# A minibinder against dicarbonyl/L-xylulose reductase

The target, dicarbonyl/L-xylulose reductase: MALHFMFHSENVQLWFGVRIVARGMKARGSGGSIVNVSSQASQCAIRDLAVYCATKGALDMLTKGMALELGPHQIRVNSVNPTVVMTERGRLAWSQSEKAKTMMARVPLGRFAEVEDIVNSILFLLSDKSNMTNGVTLPVDGGFLAC

The starting 75-residue minibinder: FFFFSSDDDDDEDELIEKMLKFIDEEDLDIPEEYVELLAKVGKKGAVDSSSDKVGIFISHDPIGGPMLTIVKRRN

The predicted pose of the binder on its target:
Amino acid sequence: MALHFMFHSENVQLWFGVRIVARGMKARGSGGSIVNVSSQASQCAIRDLAVYCATKGALDMLTKGMALELGPHQIRVNSVNPTVVMTERGRLAWSQSEKAKTMMARVPLGRFAEVEDIVNSILFLLSDKSNMTNGVTLPVDGGFLAC
Amino acid sequence: FFFFSSDDDDDEDELIEKMLKFIDEEDLDIPEEYVELLAKVGKKGAVDSSSDKVGIFISHDPIGGPMLTIVKRRN
Repeated sequence: MALHFMFHSENVQLWFGVRIVARGMKARGSGGSIVNVSSQASQCAIRDLAVYCATKGALDMLTKGMALELGPHQIRVNSVNPTVVMTERGRLAWSQSEKAKTMMARVPLGRFAEVEDIVNSILFLLSDKSNMTNGVTLPVDGGFLAC
Repeated sequence: FFFFSSDDDDDEDELIEKMLKFIDEEDLDIPEEYVELLAKVGKKGAVDSSSDKVGIFISHDPIGGPMLTIVKRRN
């Protein structure tokens, strides 16, 4: 299993790719920002998606580990953790899903995020406006994880 | 992993089409929401900073699915 093998070996494939980029950023000495796309599933399980949830949980911890290790180089590392995101193609399918209806009933804002909502959070975390935000796993979920 | 950068002349729909074509040609298993997200970040990232560089990294894991990372380097 690729995920199981990745956790057994010292290097996950994502970690390997991100380390190459981080090495270049460290050599430049000018800092930067890294945003991993995780999920609310990293912190609240979804039925029948245990491996997906485990993968996103690992990504949250990788985010924190990278933030710790890259901070001395002025490189911030954060994640966005969306729930269901409404794409144009997926809107009808999600509106007919009982799983989606159950999840939406638990969202305090009463709706799933649009792609633009996630983009805006990513851009904030990439920008200088978040210079003291480091190692955060930011829910962009309408309050799903708050309750 | 793969690196995408938008051209200043591309609009959002054109960038989405290019990414979907690349994903299909390389037989990648990338969620559609990632494609739309990447296109919008790439477009806005190029506009937001002429001196900074934005990179997009996708790691493919057949069990855990694709993982997406966006990086902004300062110049």

The site is an exposed target strand flanked by hydrophobic helices. The binder's third strand pairs with the backbone of target Ser33, Val35 and Val37, while its second helix covers target Val115, Ile118, Val119 and Ile122. Target Val21 and Met25 line the opposite flank, and Arg28, Arg89, Glu116 and Asp128 charge the rim.

All structures and binding outcomes here are computed predictions, not measurements. Each mutant alters the binder and is compared with the current lead, the best design so far.

## 1. p.Asp48Tyr + p.Ser59Thr + p.Leu68Val

Binder Leu68 pairs with and rests against target Val37, Ser59 grazes target Gln13 and Leu14, and Asp48 has no steady partner. The predicted outcome is a loss of binding. No reliable pose emerges, so the cause is unclear.

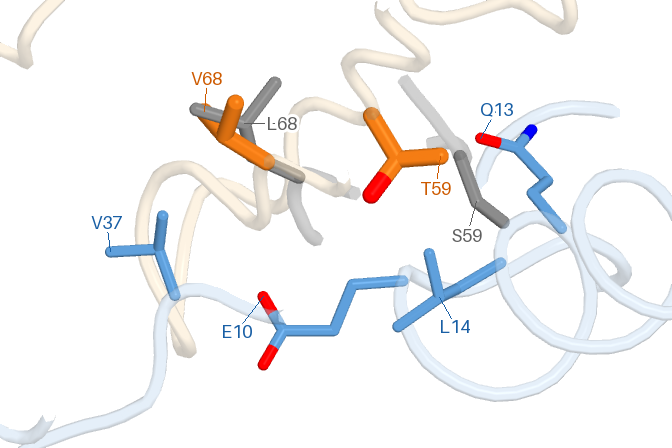
p.Leu68Val and p.Ser59Thr near target Gln13, Leu14 and Val37, with old side chains gray, new ones orange and target residues blue. In every panel, a dashed line is a polar contact in that particular model; the text counts only contacts that most of the models share.

## 2. p.Leu37Ile + p.Lys72Arg

Binder Leu37 touches target Ile118 and Ile122; Lys72 pairs with target Ser33 and lies against Leu126. What follows for modelled binding is enhancement, and this becomes the current lead. Ile37 trades target Ile122 for Val119. Arg72 adds a salt bridge to target Asp128 and a hydrogen bond to the Leu126 backbone. Its broad guanidinium group may help, though neither mutation is isolated.

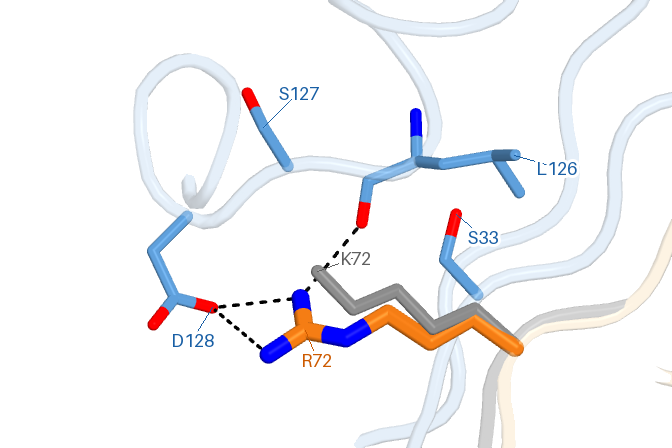
p.Lys72Arg beside target Ser33, Leu126 and Asp128.

## 3. p.Phe3His + p.Glu33Asn + p.Ile37Thr

Binder Phe3 contacts target Val21, Glu33 contacts Val85, and Ile37 contacts Ile118 and Val119. With these replaced, predicted affinity falls steeply. The complex cannot be placed with confidence; putting polar groups against greasy surfaces is a plausible cause.

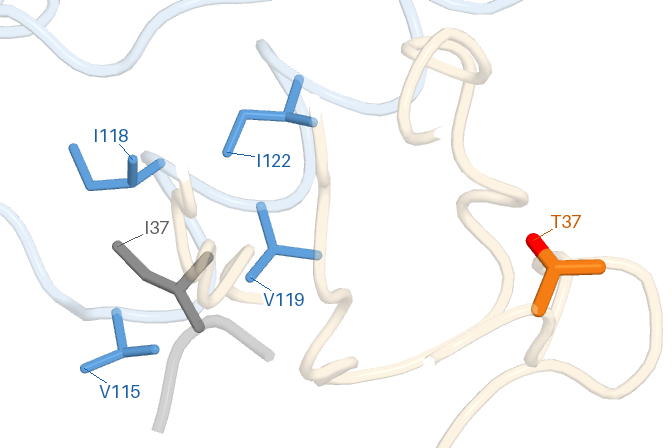
p.Ile37Thr, laid onto the earlier pose, near target Ile118 and Val119.

## 4. p.Glu36Leu + p.Asp48Glu + p.Ile70Leu

Binder Glu36 meets target Thr87 and Val115, and Asp48 hydrogen-bonds to the target Asp128 backbone despite their like charges. Binder Ile70 pairs with target Val35 and nestles against Ile122 and Leu126. The computed outcome is a large loss of binding, with no dependable pose to show which mutation matters.

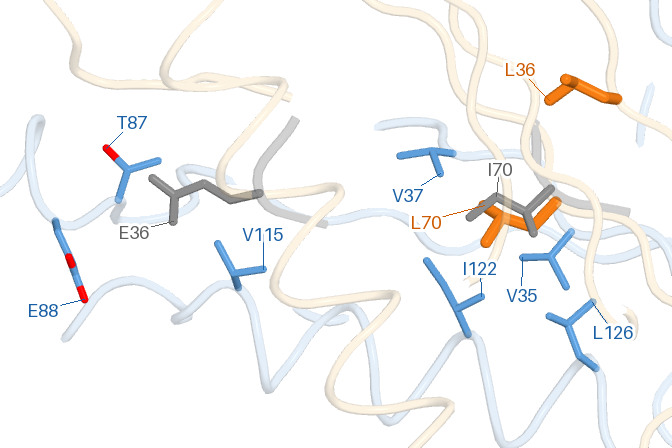
p.Ile70Leu and p.Glu36Leu near target Thr87, Val115, Ile122 and Leu126.

## 5. p.Phe1Met + p.Lys44Glu

Binder Phe1 lies over target Gly17, while Lys44 forms a salt bridge with target Glu116 and touches Val119 and Leu123. Predicted binding is impaired. The pose shifts, Met1 moves to target Met6, and Glu44 loses the salt bridge and most of its packing. Charge reversal near an acidic residue probably contributes.

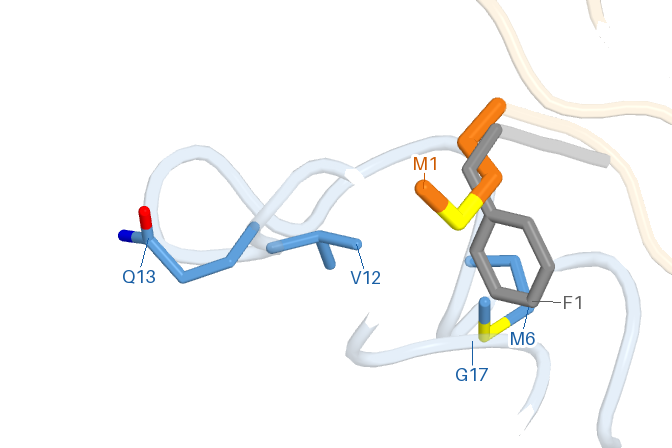
p.Phe1Met near target Met6 and Gly17.

## 6. p.Val41Ala + p.Arg74Lys

Binder Val41 touches target Val119; Arg74 makes backbone hydrogen bonds to target Ser30 and Gly31 and a salt bridge to Asp128. Modelled affinity is preserved, and the current lead stays. Ala41 only brushes target Val119, but Lys74 keeps the arginine's interactions, suggesting that either cation serves.

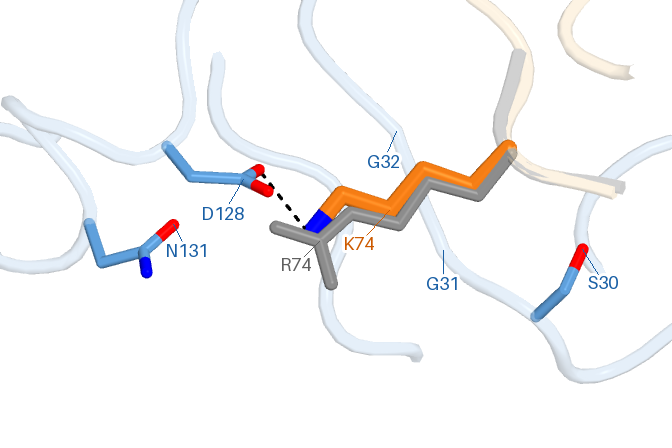
p.Arg74Lys beside target Ser30, Gly31 and Asp128.

## 7. p.Arg72Asn + p.Asn75Leu

Binder Arg72 engages target Ser33, Leu126 and Asp128, whereas Asn75 skims target Arg28 and Ser30. The predicted outcome is weaker binding, and the pose becomes uncertain. A short, polar asparagine may cover target Leu126 poorly, though Leu75 could also contribute.

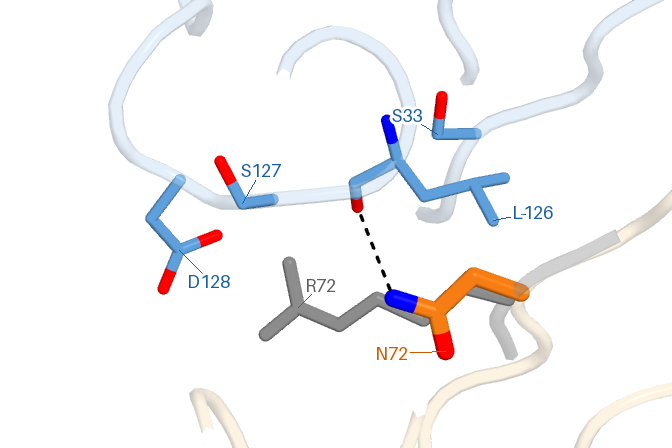
p.Arg72Asn near target Ser33, Leu126 and Asp128.

## 8. p.Ala46Lys + p.Thr69Val + p.Arg74Ala

Binder Ala46 has no regular contact, Thr69 hydrogen-bonds to target Asn36, and Arg74 holds the target's Ser30–Gly31 loop and Asp128. What follows for computed binding is impairment. No trustworthy pose results, but losing the hydroxyl at 69 or the charge at 74 could explain it.

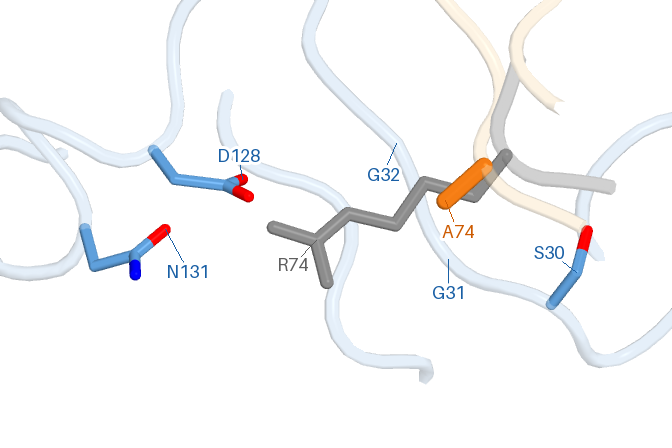
p.Arg74Ala near target Ser30, Gly31 and Asp128.

## 9. p.Phe57Thr

Binder Phe57 spreads over target Gly17, Val18 and Val21. Where this mutation is made, predicted affinity slips. The model settles on no clear pose. Glycine leaves room on a helix face that an aromatic ring can fill, and threonine is probably too small and polar to substitute.

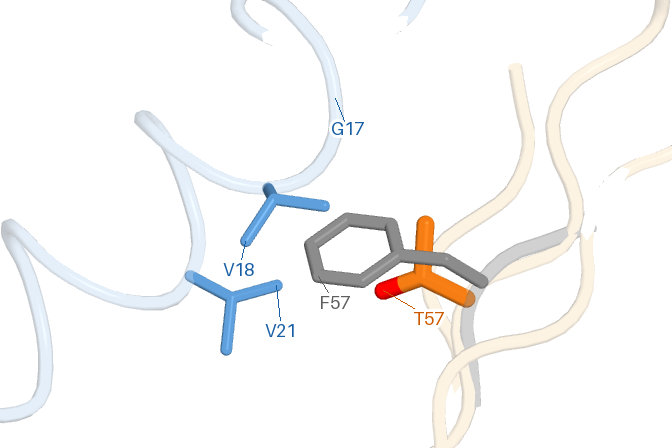
p.Phe57Thr against target Gly17, Val18 and Val21.

## 10. p.Gly42Phe + p.Asp48Glu + p.Arg73Gln

Binder Gly42 has no steady partner, Asp48 sits by target Asp128, and Arg73 lies against target Met25 and Arg28. The modelled outcome is a gain in binding, and all three mutations are carried forward. Gln73 keeps both contacts without the positive charge, Glu48 leaves target Asp128, and Phe42 makes no lasting contact. Relief of like-charge repulsion is a likely reason, although the pose also shifts and rearranges the helix contacts.

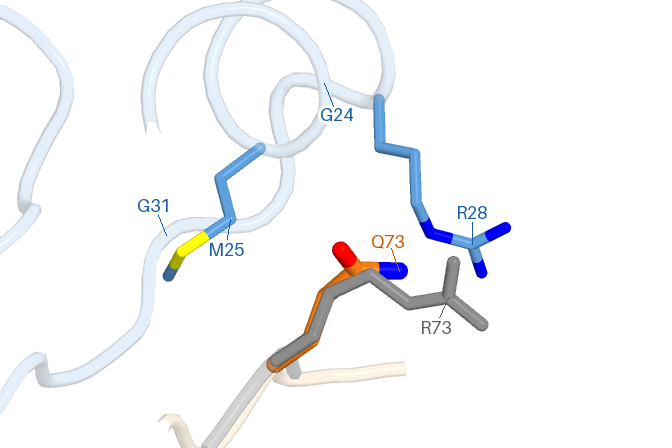
p.Arg73Gln beside target Met25 and Arg28.

## 11. p.Ile70Gly

Binder Ile70 pairs with target Val35 and fills the space beside Ile122 and Leu126. Predicted binding is severely impaired. Gly70 keeps the backbone hydrogen bonding but loses the packing, and the binder adopts a different pose. Strand pairing apparently needs a hydrophobic anchor here, and glycine may also loosen the strand.

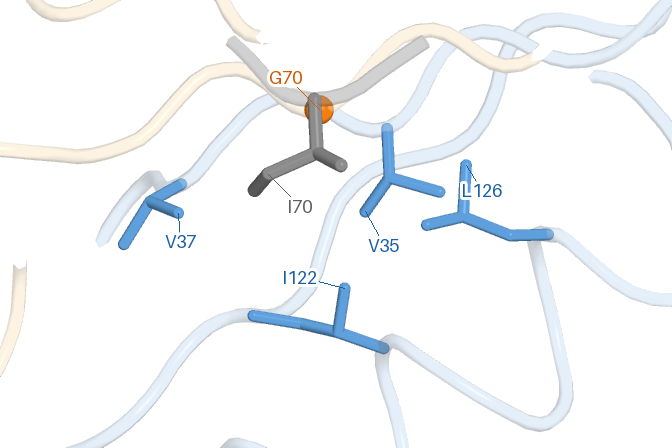
p.Ile70Gly near target Val35, Ile122 and Leu126.

## 12. p.Gly64Leu

Binder Gly64, in a loop, only grazes target Tyr52 and Thr55. With leucine there, computed affinity climbs, giving a new current lead. Leu64 reaches target Trp15 and Ala58, probably burying nonpolar surface that glycine leaves uncovered.

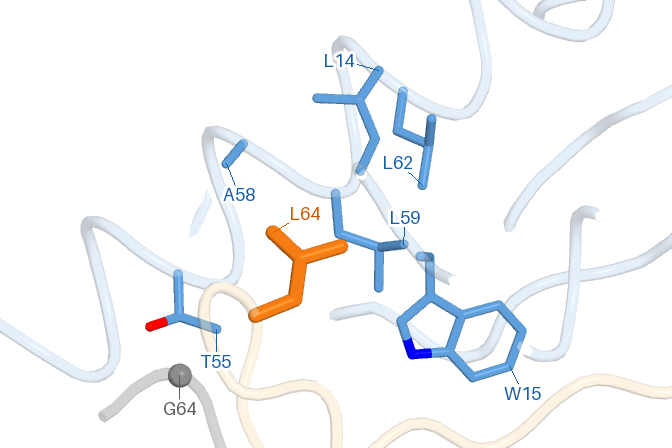
p.Gly64Leu near target Trp15 and Ala58, with the old binder laid onto the new pose.

## 13. p.Ile70Leu

Binder Ile70 again sits against target Val35, Ile122 and Leu126. The predicted outcome is no real change in binding, and isoleucine stays. Leu70 keeps the same contacts, so bulk seems to matter more than branching. This points to the other mutations in mutant 4, though the background differs.

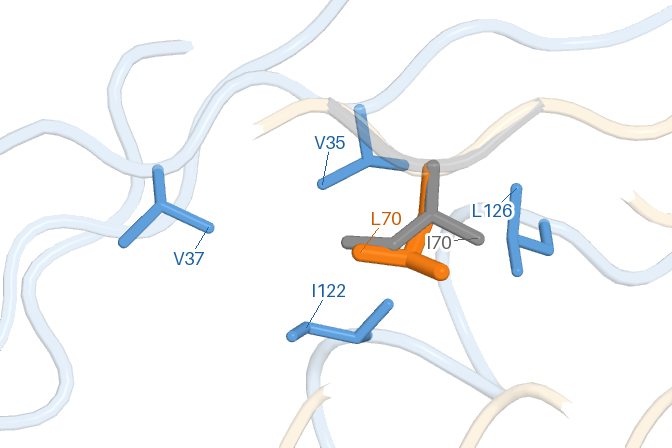
p.Ile70Leu among target Val35, Ile122 and Leu126.

## 14. p.Leu68Lys + p.Ile70Val

Binder Leu68 rests on target Val37, and Ile70 on target Ile122 and Leu126. What follows for modelled binding is heavy impairment. Both new residues keep those partners, yet the pose shifts and binder Glu32 loses its salt bridge to target Arg89. A charge in nonpolar surroundings, a smaller anchor, or both may be responsible.

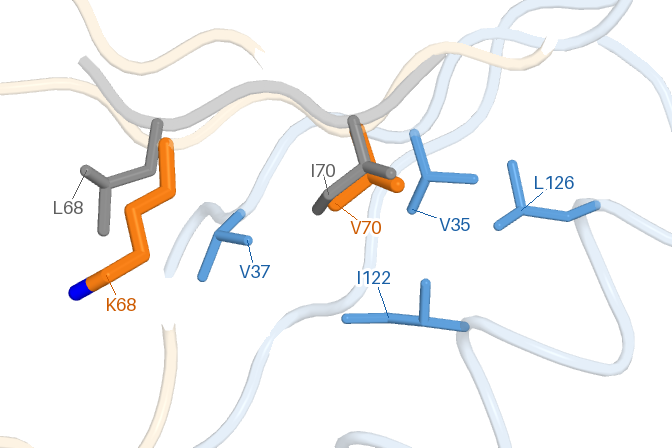
p.Ile70Val and p.Leu68Lys near target Val37, Ile122 and Leu126.

## 15. p.Lys40Ala + p.Asp61Glu

Binder Lys40 lies across target Val115 and Val119; Asp61 lightly contacts target Leu14, Trp15 and Phe16. Predicted affinity holds level, and neither mutation is kept. Ala40 loses target Val115, while Glu61 meets target Phe16 and hydrogen-bonds to the Gly17 backbone. The effects may cancel, or both may be small.

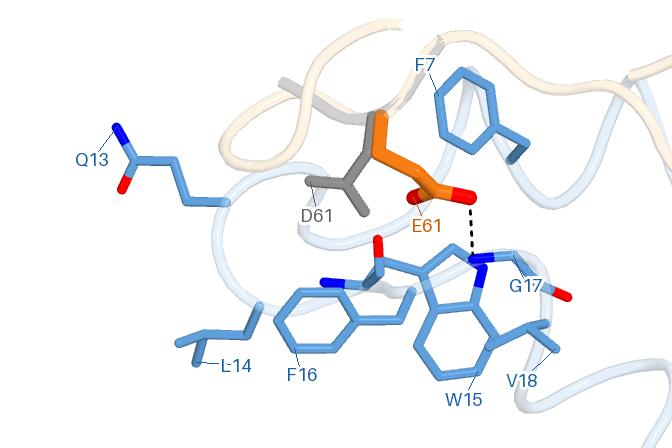
p.Asp61Glu near target Phe16 and Gly17.

## 16. p.Asp10Ile + p.Val41Ala

Binder Asp10 has no steady partner, and Val41 touches target Val119 and Ile122. The computed outcome is a gain in binding, and this mutant becomes the current lead. Ala41 retains only target Ile122, Ile10 makes no regular contact, and binder Asp61 now settles against target Leu14. These contacts do not readily explain the gain; p.Val41Ala was also part of the neutral mutant 6.

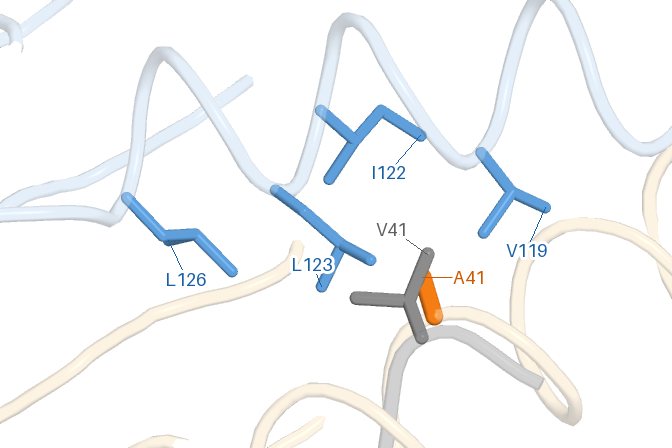
p.Val41Ala beside target Val119 and Ile122.

## 17. p.Leu68Met + p.Asn75Ala

Binder Leu68 contacts target Val37, and Asn75 hydrogen-bonds to target Arg28. There is no net effect on predicted binding, so the current lead stands. Met68, similarly long and nonpolar, keeps the pairing and packing. Ala75 gives up the hydrogen bond, which seems dispensable.

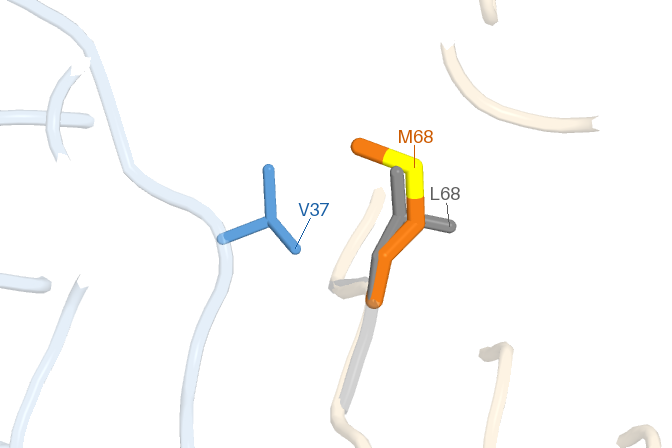
p.Leu68Met against target Val37.

## 18. p.Glu48Met + p.Arg72Ile

Binder Glu48 just reaches target Leu123, while Arg72 engages target Ser33, Leu126 and Asp128. Modelled affinity is preserved, and the pair is not adopted. Ile72 loses the salt bridge but still pairs with target Ser33 and covers Leu126; Met48 spreads over target Leu123, Leu126 and Ser127. New packing may offset the lost polar contacts, or the bridge may matter little.

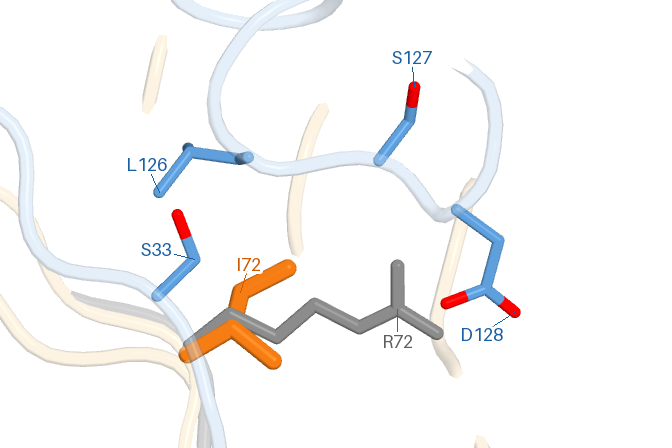
p.Arg72Ile near target Ser33, Leu126 and Asp128.

## 19. p.Arg74Lys

Binder Arg74 holds target Ser30, Gly31 and Asp128. The predicted outcome is no real change in binding, and arginine stays. Lys74 reproduces the contacts, as in mutant 6, suggesting that charge and reach suffice.

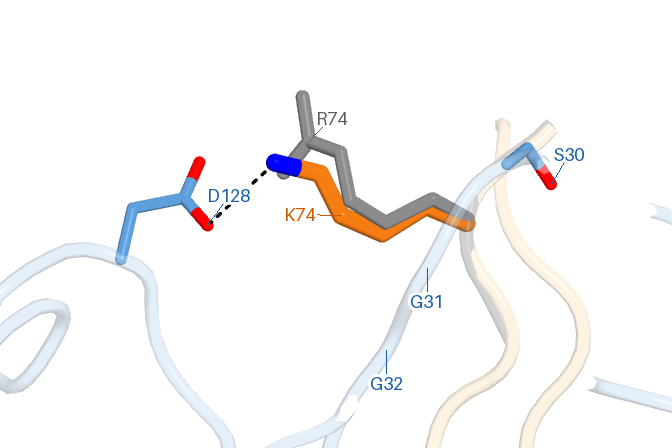
p.Arg74Lys near target Ser30, Gly31 and Asp128.

## What the target wants

The best design is mutant 16, carrying p.Asp10Ile + p.Leu37Ile + p.Val41Ala + p.Gly42Phe + p.Asp48Glu + p.Gly64Leu + p.Lys72Arg + p.Arg73Gln. Its interface is confidently modelled, and it is predicted to bind far better than the start.

Its sequence: FFFFSSDDDIDEDELIEKMLKFIDEEDLDIPEEYVEILAKAFKKGAVESSSDKVGIFISHDPILGPMLTIVRQRN

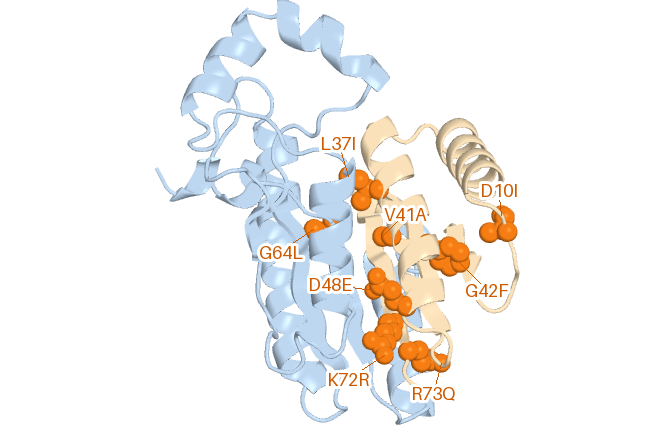
The whole final complex, with the target pale blue, the binder pale orange and side chains that differ from the start as orange spheres.

The predictions favor a binder strand paired with target Ser33, Val35 and Val37 and secured by hydrophobic side chains. Single mutations give the clearest guidance: isoleucine or leucine at 70 against target Ile122 and Leu126, phenylalanine at 57 over target Gly17 and Val21, and leucine at 64 near target Ala58.

Combined mutations suggest, less firmly, leucine or methionine at 68, isoleucine at 37, and a hydroxyl at 69 for target Asn36. Binder position 72 appears to need enough nonpolar length to cover target Leu126. At the rim, the models prefer a cation at 74 for target Asp128, lysine at 44 for target Glu116, and neutral glutamine at 73 beside target Arg28.

They disfavor stripping the anchors at 57 and 70 and, more tentatively, placing polar or charged groups at 37 and 68 or like charges opposite the target's rim.